The starting binder covered a stretch of helices and loops on a TnpV protein from Intrasporangiaceae, where exposed leucine, proline and tryptophan side chains lay among acidic residues and accessible backbone groups. All structures and outcomes here were computed rather than measured, with each effect judged by comparing predicted interfaces.

Target sequence: MESRNEMNEYAQMAMHHWQIHRPSEYAQIPDPESHFAALGQQAQERAVQIEEDVVRSIPTSQDYLDSVARRNQARATAREIVLADLLLPPEEAPETVTDPQQRDPLDGLIDPTGMPTDPNHPLWEDLENEAISPSEFQRRRKAWIASLPTR

Starting minibinder, 92 residues: SEELAEDLMVVVNRVMLKQREKVIKVKPNQESIKAFVEEVLAEVLKIQEEKYKGDEKMLKRIREILASPEFKSRVIKHFLLRRPKYRRLAAQ

A model of the two together, with the target as the first chain:
Amino acid sequence: MESRNEMNEYAQMAMHHWQIHRPSEYAQIPDPESHFAALGQQAQERAVQIEEDVVRSIPTSQDYLDSVARRNQARATAREIVLADLLLPPEEAPETVTDPQQRDPLDGLIDPTGMPTDPNHPLWEDLENEAISPSEFQRRRKAWIASLPTR
Amino acid sequence: SEELAEDLMVVVNRVMLKQREKVIKVKPNQESIKAFVEEVLAEVLKIQEEKYKGDEKMLKRIREILASPEFKSRVIKHFLLRRPKYRRLAAQ
Repeated sequence: MESRNEMNEYAQMAMHHWQIHRPSEYAQIPDPESHFAALGQQAQERAVQIEEDVVRSIPTSQDYLDSVARRNQARATAREIVLADLLLPPEEAPETVTDPQQRDPLDGLIDPTGMPTDPNHPLWEDLENEAISPSEFQRRRKAWIASLPTR
Repeated sequence: SEELAEDLMVVVNRVMLKQREKVIKVKPNQESIKAFVEEVLAEVLKIQEEKYKGDEKMLKRIREILASPEFKSRVIKHFLLRRPKYRRLAAQ
């Protein structure tokens, strides 16, 4: 049913948010239902992509029911990330044109927050260690990133 | 100023690690996540107010960063991406 997907949950929430908080911008959109339907579809596709990325970053469980719970949590996490981007958009980012060809070769070693994907990496202990100042922690993290082999 | 924001994010992450049992229980909806983030930012501010006691210019800069939507969005993204790690730590 194609018409059932034209205003998904993300589209409805974004449209409502713009009507309330950005009424001047909303009024300038010539066909707001089509505009937000497209935005919502992109958000849904993004959420699916993030869900898969989150699932891949979590250690695999031996228990099927735990695996189902992890998938459900990843879906909820993806939804919250997409909603945060949708409802609290940053200003037009200057660019960061992450051209598809310039893919980050560190994707398997650094998570999106800039921490190691290895849960046993010493930086996780340094993060908990309050004797290490925030500035020193950041210096150690940046030094570790600089030491990675794709330089 | 970005260096200050990065230092504040470390403090945010430490507060969230100390509260990892709460992190697991936050409902995955925008209202609940924003409320938890505000609670974390309030604790971070208390830590900074003690650290920079008497330095009102620094405290004004810190308050402006913690109130900014850009910083709050960064905190939300960190919270969402790190929740699986915090769940493992709480299970130990």

The binder made contact through helices 1 and 4. On helix 1, Val10 and Leu17 supplied nonpolar contact, while Glu6, Asp7, Arg14 and Lys18 made polar bonds between target Asp126 and Lys142. Helix 4 lay across target Ile81, Pro112, Thr113 and Trp124. Every mutation below was made in the binder, on the running best.

The first variant changed Ile76 to Leu, at a helix 4 position with no steady hold on the target. In this binder, the mutation left predicted binding about the same and was not kept. The pose shifted, and the leucine only grazed target Leu87, so exchanging these similar side chains probably offered little.

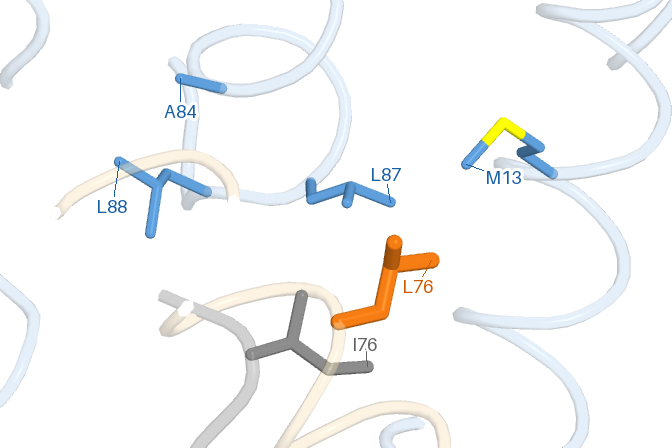
Ile76 to Leu near target Met13, Ala84, Leu87 and Leu88, with the old side chain gray, the new one orange and target residues blue. Each close-up shows one of several predicted models, with close polar atoms joined by dashes; the text counts only contacts that most of the models share.

The next combined Pro28 to Ser, Gln30 to Ser, Arg82 to Asn and Lys85 to Phe. Pro28 had no regular partner, Gln30 brushed target Glu80, Arg82 hydrogen-bonded to target Thr113, and both Arg82 and Lys85 rested on target Trp124. For this binder, the set was predicted to hinder binding. No reliable pose emerged, and no single mutation could be blamed.

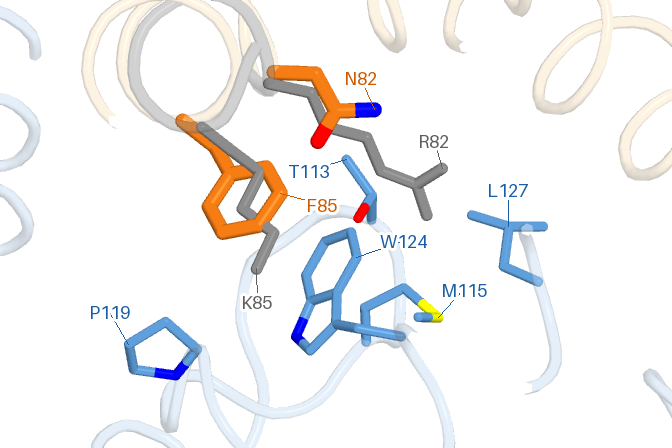
Arg82 to Asn and Lys85 to Phe, overlaid on the earlier pose near target Thr113, Pro119 and Trp124.

Gln30 to Pro altered the helix 2 residue that brushed target Glu80. The resulting complex was predicted to bind more tightly than the running best, and the mutation was carried forward. The proline made no lasting contact, but the pose shifted. Its rigid ring may have acted through the binder's shape, since its contacts did not explain the gain.

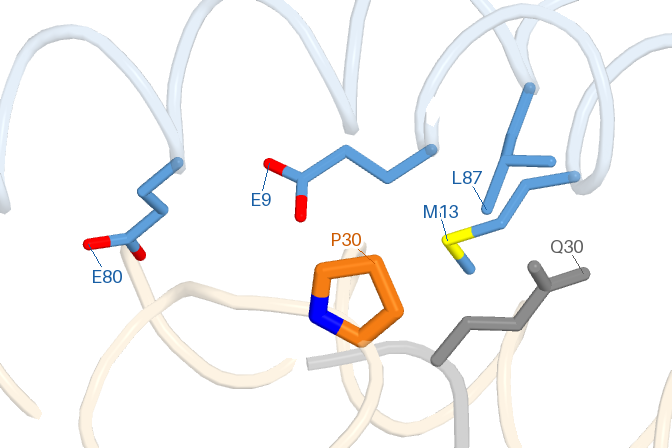
Gln30 to Pro near target Glu9, Met13, Glu80 and Leu87.

Glu6 to Gln, Pro28 to Ser, Lys77 to Phe and Arg82 to Asn came together. Glu6 had formed a salt bridge with target Lys142, and Arg82 now had one with target Asp111. Pro28 lightly touched target Ala76 and Glu80, as Lys77 did target Pro112. The predicted call: worse. The binder could not be placed with confidence, and lost charge pairing was only one possible cause.

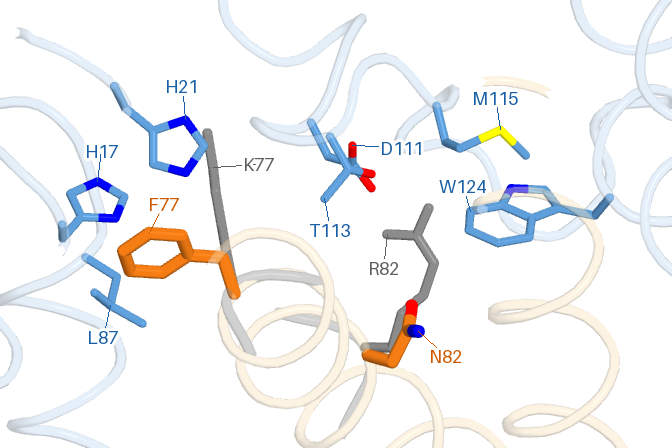
Arg82 to Asn and Lys77 to Phe, overlaid on the earlier pose near target Leu87, Asp111, Thr113 and Trp124.

Another variant carried Asp7 to Asn, Leu81 to Val, Arg82 to Phe and Lys85 to Phe. Asp7 had hydrogen-bonded to target Ser135, Leu81 had nestled against target Leu88, Pro112 and Thr113, and the other two had met target Trp124. Predicted binding with these mutations worsened greatly. With both contact helices altered and no dependable pose, the cause stayed open.

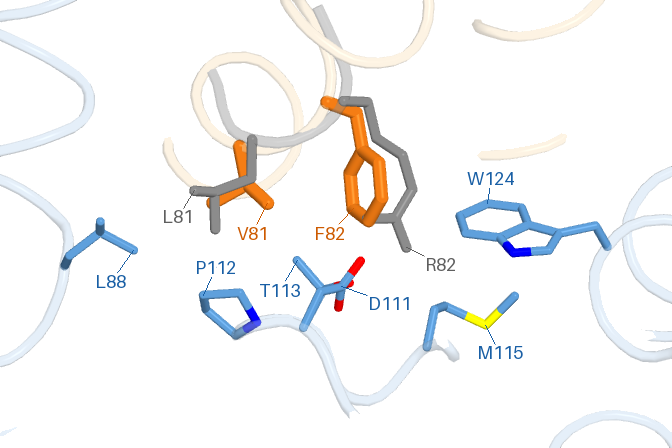
Arg82 to Phe and Leu81 to Val, overlaid on the earlier pose near target Leu88, Pro112, Thr113 and Trp124.

Glu6 to Arg was tried alone, replacing a residue that contacted target Gln138 and paired with target Lys142. Binding dropped sharply, per the model, and the pose was uncertain. The likely reason was the charge reversal, which would turn attraction to that lysine into repulsion.

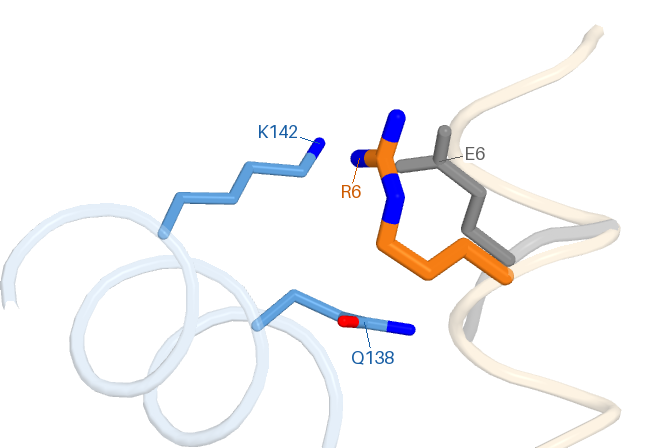
Glu6 to Arg, overlaid on the earlier pose beside target Gln138 and Lys142.

Arg14 to Tyr replaced a side chain that leaned on target Leu127 and hydrogen-bonded to the backbone of target Asp126, Leu127, Asn129 and Ile132. In this binder, the mutation greatly reduced predicted binding. No trustworthy pose resulted. Arginine's guanidinium group can donate hydrogen bonds to several carbonyls at once, which a tyrosine hydroxyl presumably could not match.

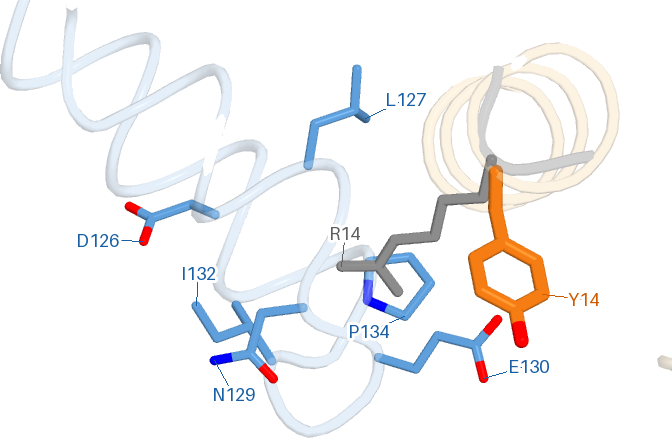
Arg14 to Tyr, overlaid on the earlier pose among target Asp126, Leu127, Asn129 and Ile132.

Asn29 to Gln lengthened a loop residue that had no consistent target partner. For this binder, the mutation was predicted to be roughly binding-neutral, and it was not retained. Although the pose moved, the glutamine also stayed free of the target, which probably explained the small effect.

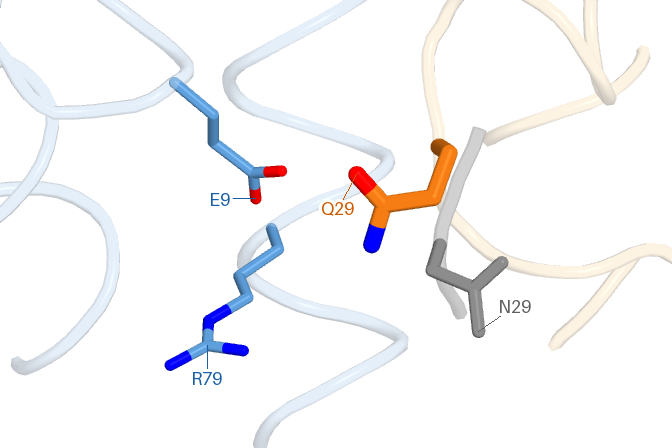
Asn29 to Gln near target Glu9 and Arg79.

Arg14 to Met changed the residue bonded to the target backbone around Leu127, this time to a flexible, unbranched chain. The complex with this variant was predicted to bind far less tightly than the running best. Its arrangement was unresolved. Methionine kept much of arginine's reach but had no charge or side-chain donors, suggesting that nonpolar contact alone was insufficient here.

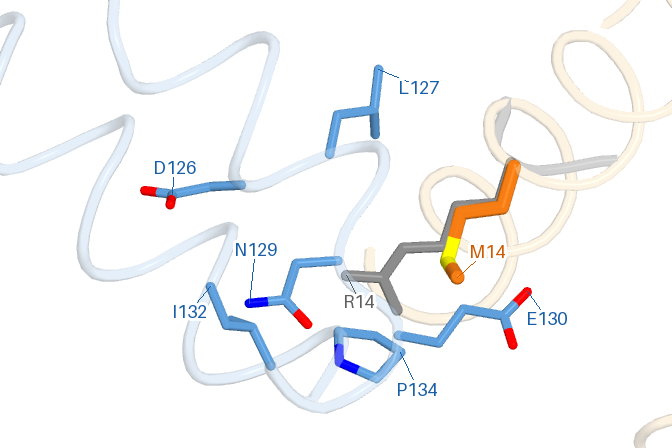
Arg14 to Met, overlaid on the earlier pose among target Asp126, Leu127, Asn129 and Ile132.

Pro28 to Ser, His78 to Asn, Arg82 to Phe and Lys85 to Phe formed the next set. Pro28 had skimmed target Ala76 and Glu80, His78 and Arg82 had lain against target Thr113, and Arg82 and Lys85 against target Trp124. The computed call: far worse. No firm pose was available, so disruption around Thr113 was plausible but could not be traced to one mutation.

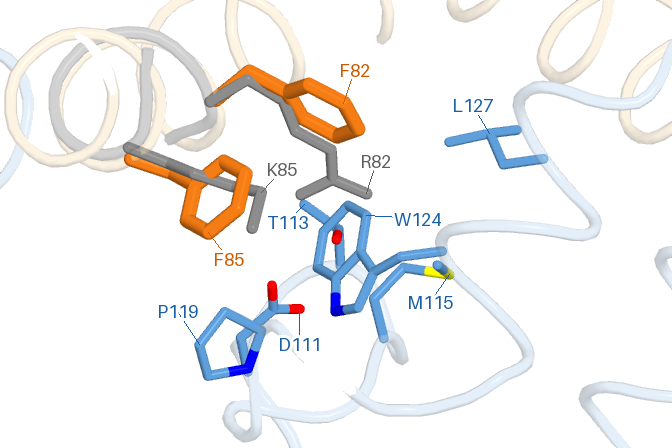
Arg82 to Phe and Lys85 to Phe, overlaid on the earlier pose near target Asp111, Thr113, Pro119 and Trp124.

Asp7 to Ser, Arg14 to Lys, Leu17 to Val and Leu80 to Ile followed. Asp7 had engaged target Pro134 and Ser135, Arg14 the target backbone, and Leu17 target Glu128, while Leu80 had no stable contact in this pose. Modelled binding with the set worsened markedly, and the binder's placement was unclear. Lysine may have kept the charge at position 14 without reproducing arginine's bonding geometry, though the other mutations could also have contributed.

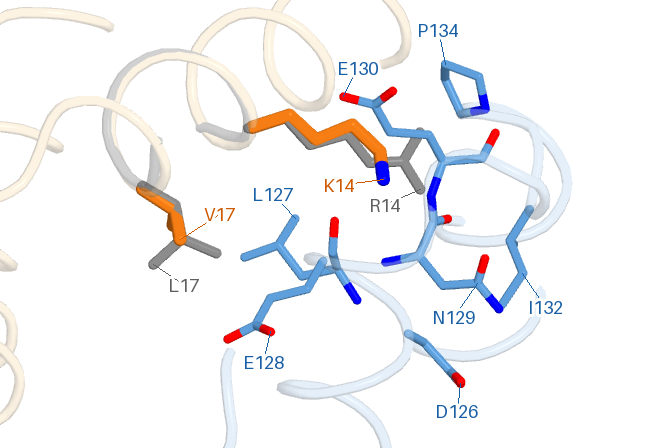
Arg14 to Lys and Leu17 to Val, overlaid on the earlier pose near target Asp126, Leu127, Glu128 and Asn129.

Arg14 to Ile was tried with Lys77 to Phe, Leu80 to Phe and Arg83 to Gln. Apart from Arg14's hold around target Leu127, the only regular contact among these residues had been Lys77's light touch on target Pro112. Binding fell steeply, per the model, with no convincing pose. Judging by the single mutations at position 14, losing that arginine could have been enough.

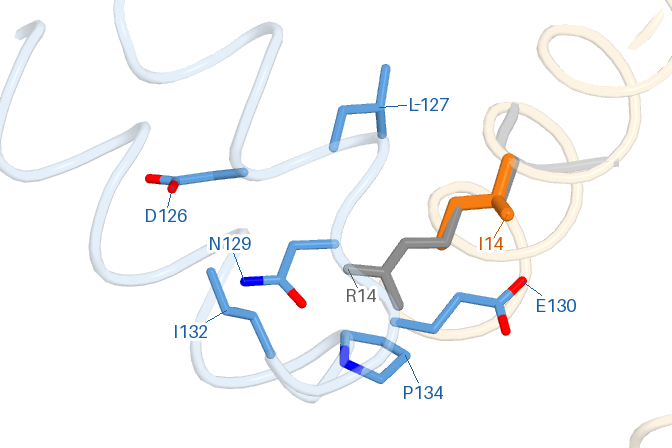
Arg14 to Ile, overlaid on the earlier pose among target Asp126, Leu127, Asn129 and Ile132.

The next variant joined Pro28 to Asp, Ile76 to Phe, Leu81 to Val and Arg82 to Phe. Pro28 had grazed the target and Ile76 had no fixed partner, whereas Leu81 and Arg82 had covered the target loop from Asp111 to Thr113. In this binder, the combination reduced predicted binding. A poorer fit on that loop was possible, but the pose was too uncertain to show it.

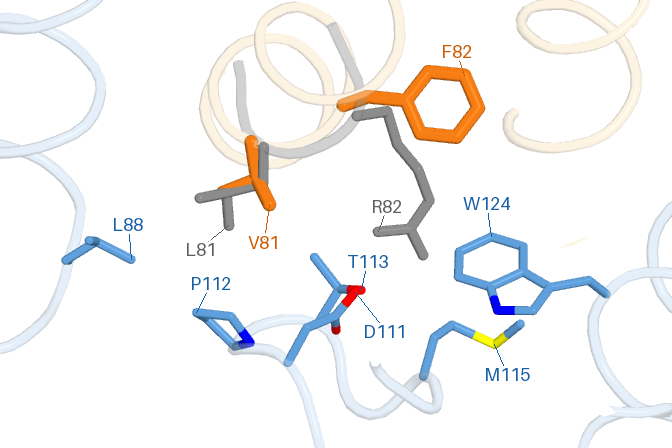
Leu81 to Val and Arg82 to Phe, overlaid on the earlier pose near target Leu88, Asp111, Pro112 and Thr113.

Leu81 to Arg changed only the residue seated against target Leu88, Pro112 and Thr113. For this binder, the mutation was expected to hinder binding. No reliable new contacts could be assigned, but a long, charged side chain probably suited this largely nonpolar patch less well than leucine.

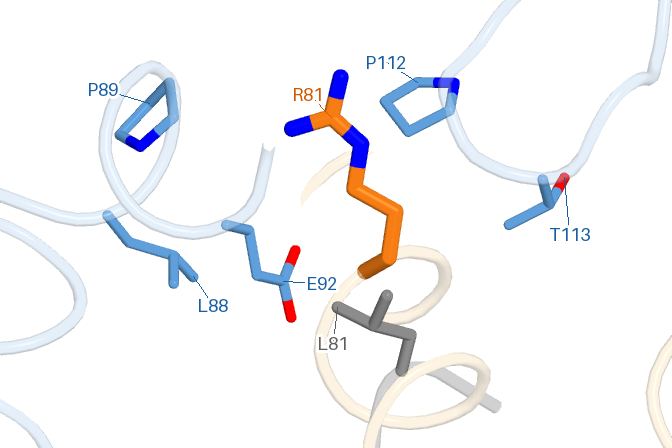
Leu81 to Arg near target Leu88, Pro89, Glu92, Pro112 and Thr113.

Pro30 to Gln, Ile33 to Asp, Lys77 to Val and Lys85 to Phe were made together. Pro30 and Ile33 had no steady partners, Lys77 skimmed target Pro112, and Lys85 rested on target Trp124. The complex with this variant was predicted to bind far more tightly than the running best, and all four mutations were carried forward, restoring the original Gln30.

The pose shifted, bringing the binder against another target helix. Binder Gln30 hydrogen-bonded to target Gln49, Asp33 formed a salt bridge with target Arg46, and Val77 fitted against target Asp53 and Val54. The binder's unchanged Ser73 gained hydrogen bonds to target Asp53 and Arg56. Further along helix 4, Phe85 lay against target Pro119 and Trp124, whose rings offered a natural surface for an aromatic side chain. This broader interface probably explained the gain, though no mutation could be credited alone.

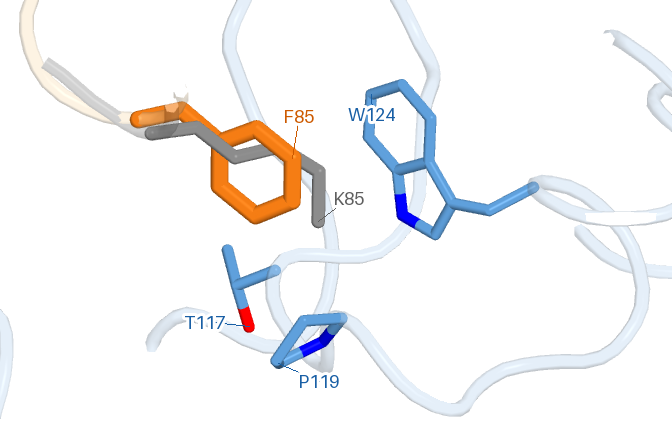
Lys85 to Phe near target Thr117, Pro119 and Trp124, with the old binder overlaid on the new pose.

Gln19 to Arg, Gln30 to Ser, Val77 to Met and Leu81 to Val came next. Gln19 had been free of the target, Gln30 bonded to target Gln49, Val77 met target Asp53 and Val54, and Leu81 touched target Ile81, Pro112 and Thr113. The predicted call: worse. Arg19 stayed free and Val81 kept the leucine's partners, adding target Asp111, but Ser30 scarcely reached Gln49. Met77 touched target Val54 and Thr113, and binder Ser73 lost its hydrogen bond to Asp53. A looser hold on that target helix was a plausible cause.

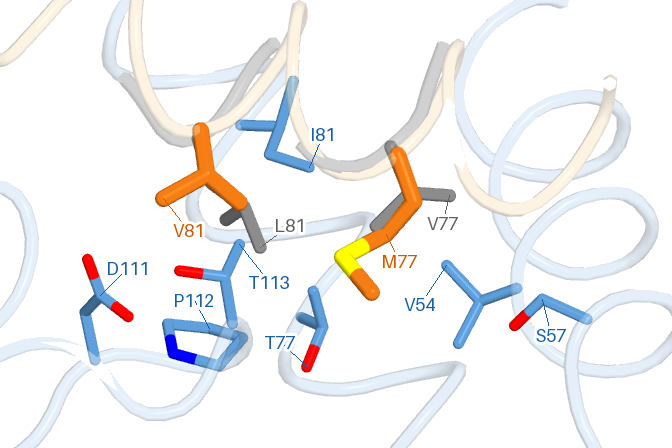
Leu81 to Val and Val77 to Met near target Val54, Ile81, Pro112 and Thr113.

Val77 to Glu replaced the side chain lying against target Asp53 and Val54. Predicted binding with this mutation worsened greatly. The glutamate found no stable partner and the pose moved. Binder Pro28 left target Asp85 and binder Gln30 left target Gln49, although binder Arg20 gained a salt bridge with target Glu128. Repulsion from Asp53 and lost nonpolar contact with Val54 were likely reasons.

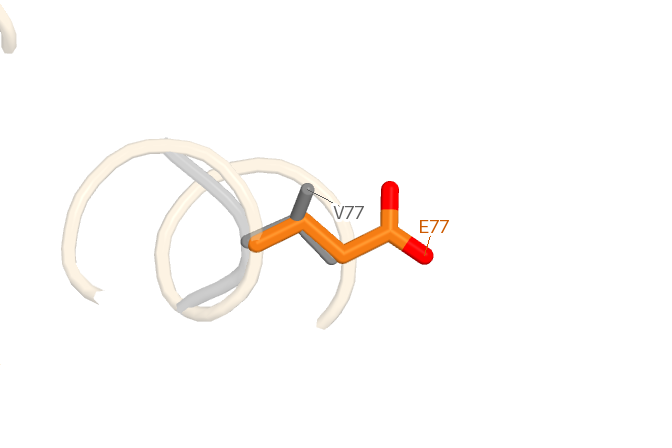
Val77 to Glu, with the old binder overlaid on the new pose and no target residue near enough to draw.

Arg82 to Leu was tried where the arginine had hydrogen-bonded to target Thr113 and leaned on target Trp124. Binding held about steady, per the model, and the running best was unchanged. Leu82 still touched Thr113, and binder Tyr86 came against Trp124. That may have offset the lost hydrogen bond and the loss of binder Leu81, Phe85 and Arg87 contacts with target Thr113, Pro119 and Asp85, respectively.

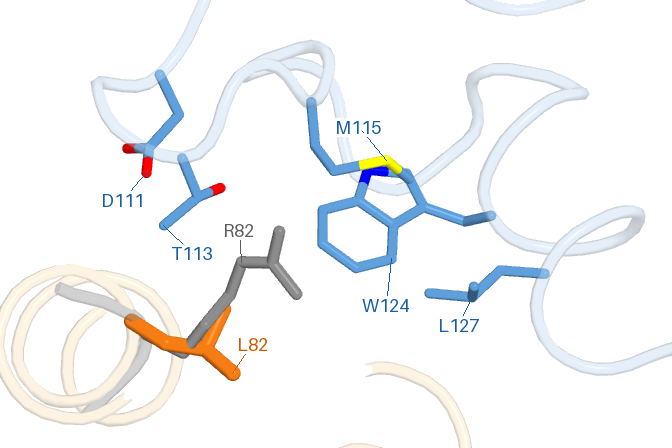
Arg82 to Leu near target Asp111, Thr113, Met115 and Trp124.

The best design overall differed from the start by Ile33 to Asp, Lys77 to Val and Lys85 to Phe. It was predicted to bind far better than the start, with a confidently modelled interface.

Final sequence: SEELAEDLMVVVNRVMLKQREKVIKVKPNQESDKAFVEEVLAEVLKIQEEKYKGDEKMLKRIREILASPEFKSRVIVHFLLRRPFYRRLAAQ

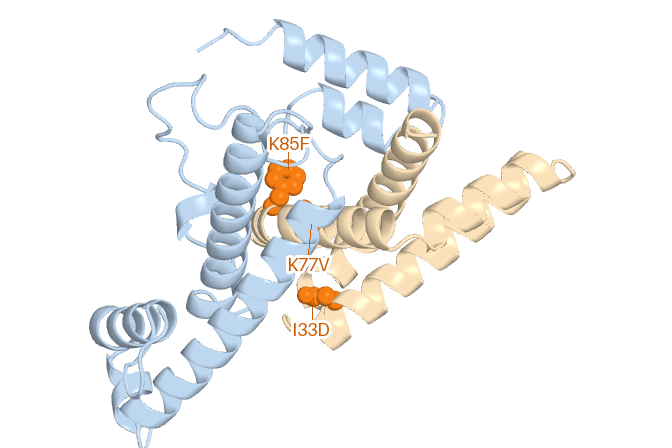
The whole final complex, with the target pale blue, the binder pale orange and side chains that differ from the start as orange spheres.

On helix 1, the predictions favored arginine at binder position 14 to bond with the target backbone between Asp126 and Ile132, and glutamate at 6 facing target Lys142. On helix 4, they favored a compact nonpolar residue at 77 against target Asp53 and Val54, and leucine at 81 beside target Pro112 and Thr113. Binder Gln30, Asp33 and Phe85 were favored as a group with Val77, meeting target Gln49, Arg46 and the Pro119 and Trp124 patch, respectively. Binder position 82 accepted leucine as well as arginine. The changes to avoid, by these predictions, were replacing Arg14, reversing the charge at 6, placing an acid at 77 and putting arginine at 81.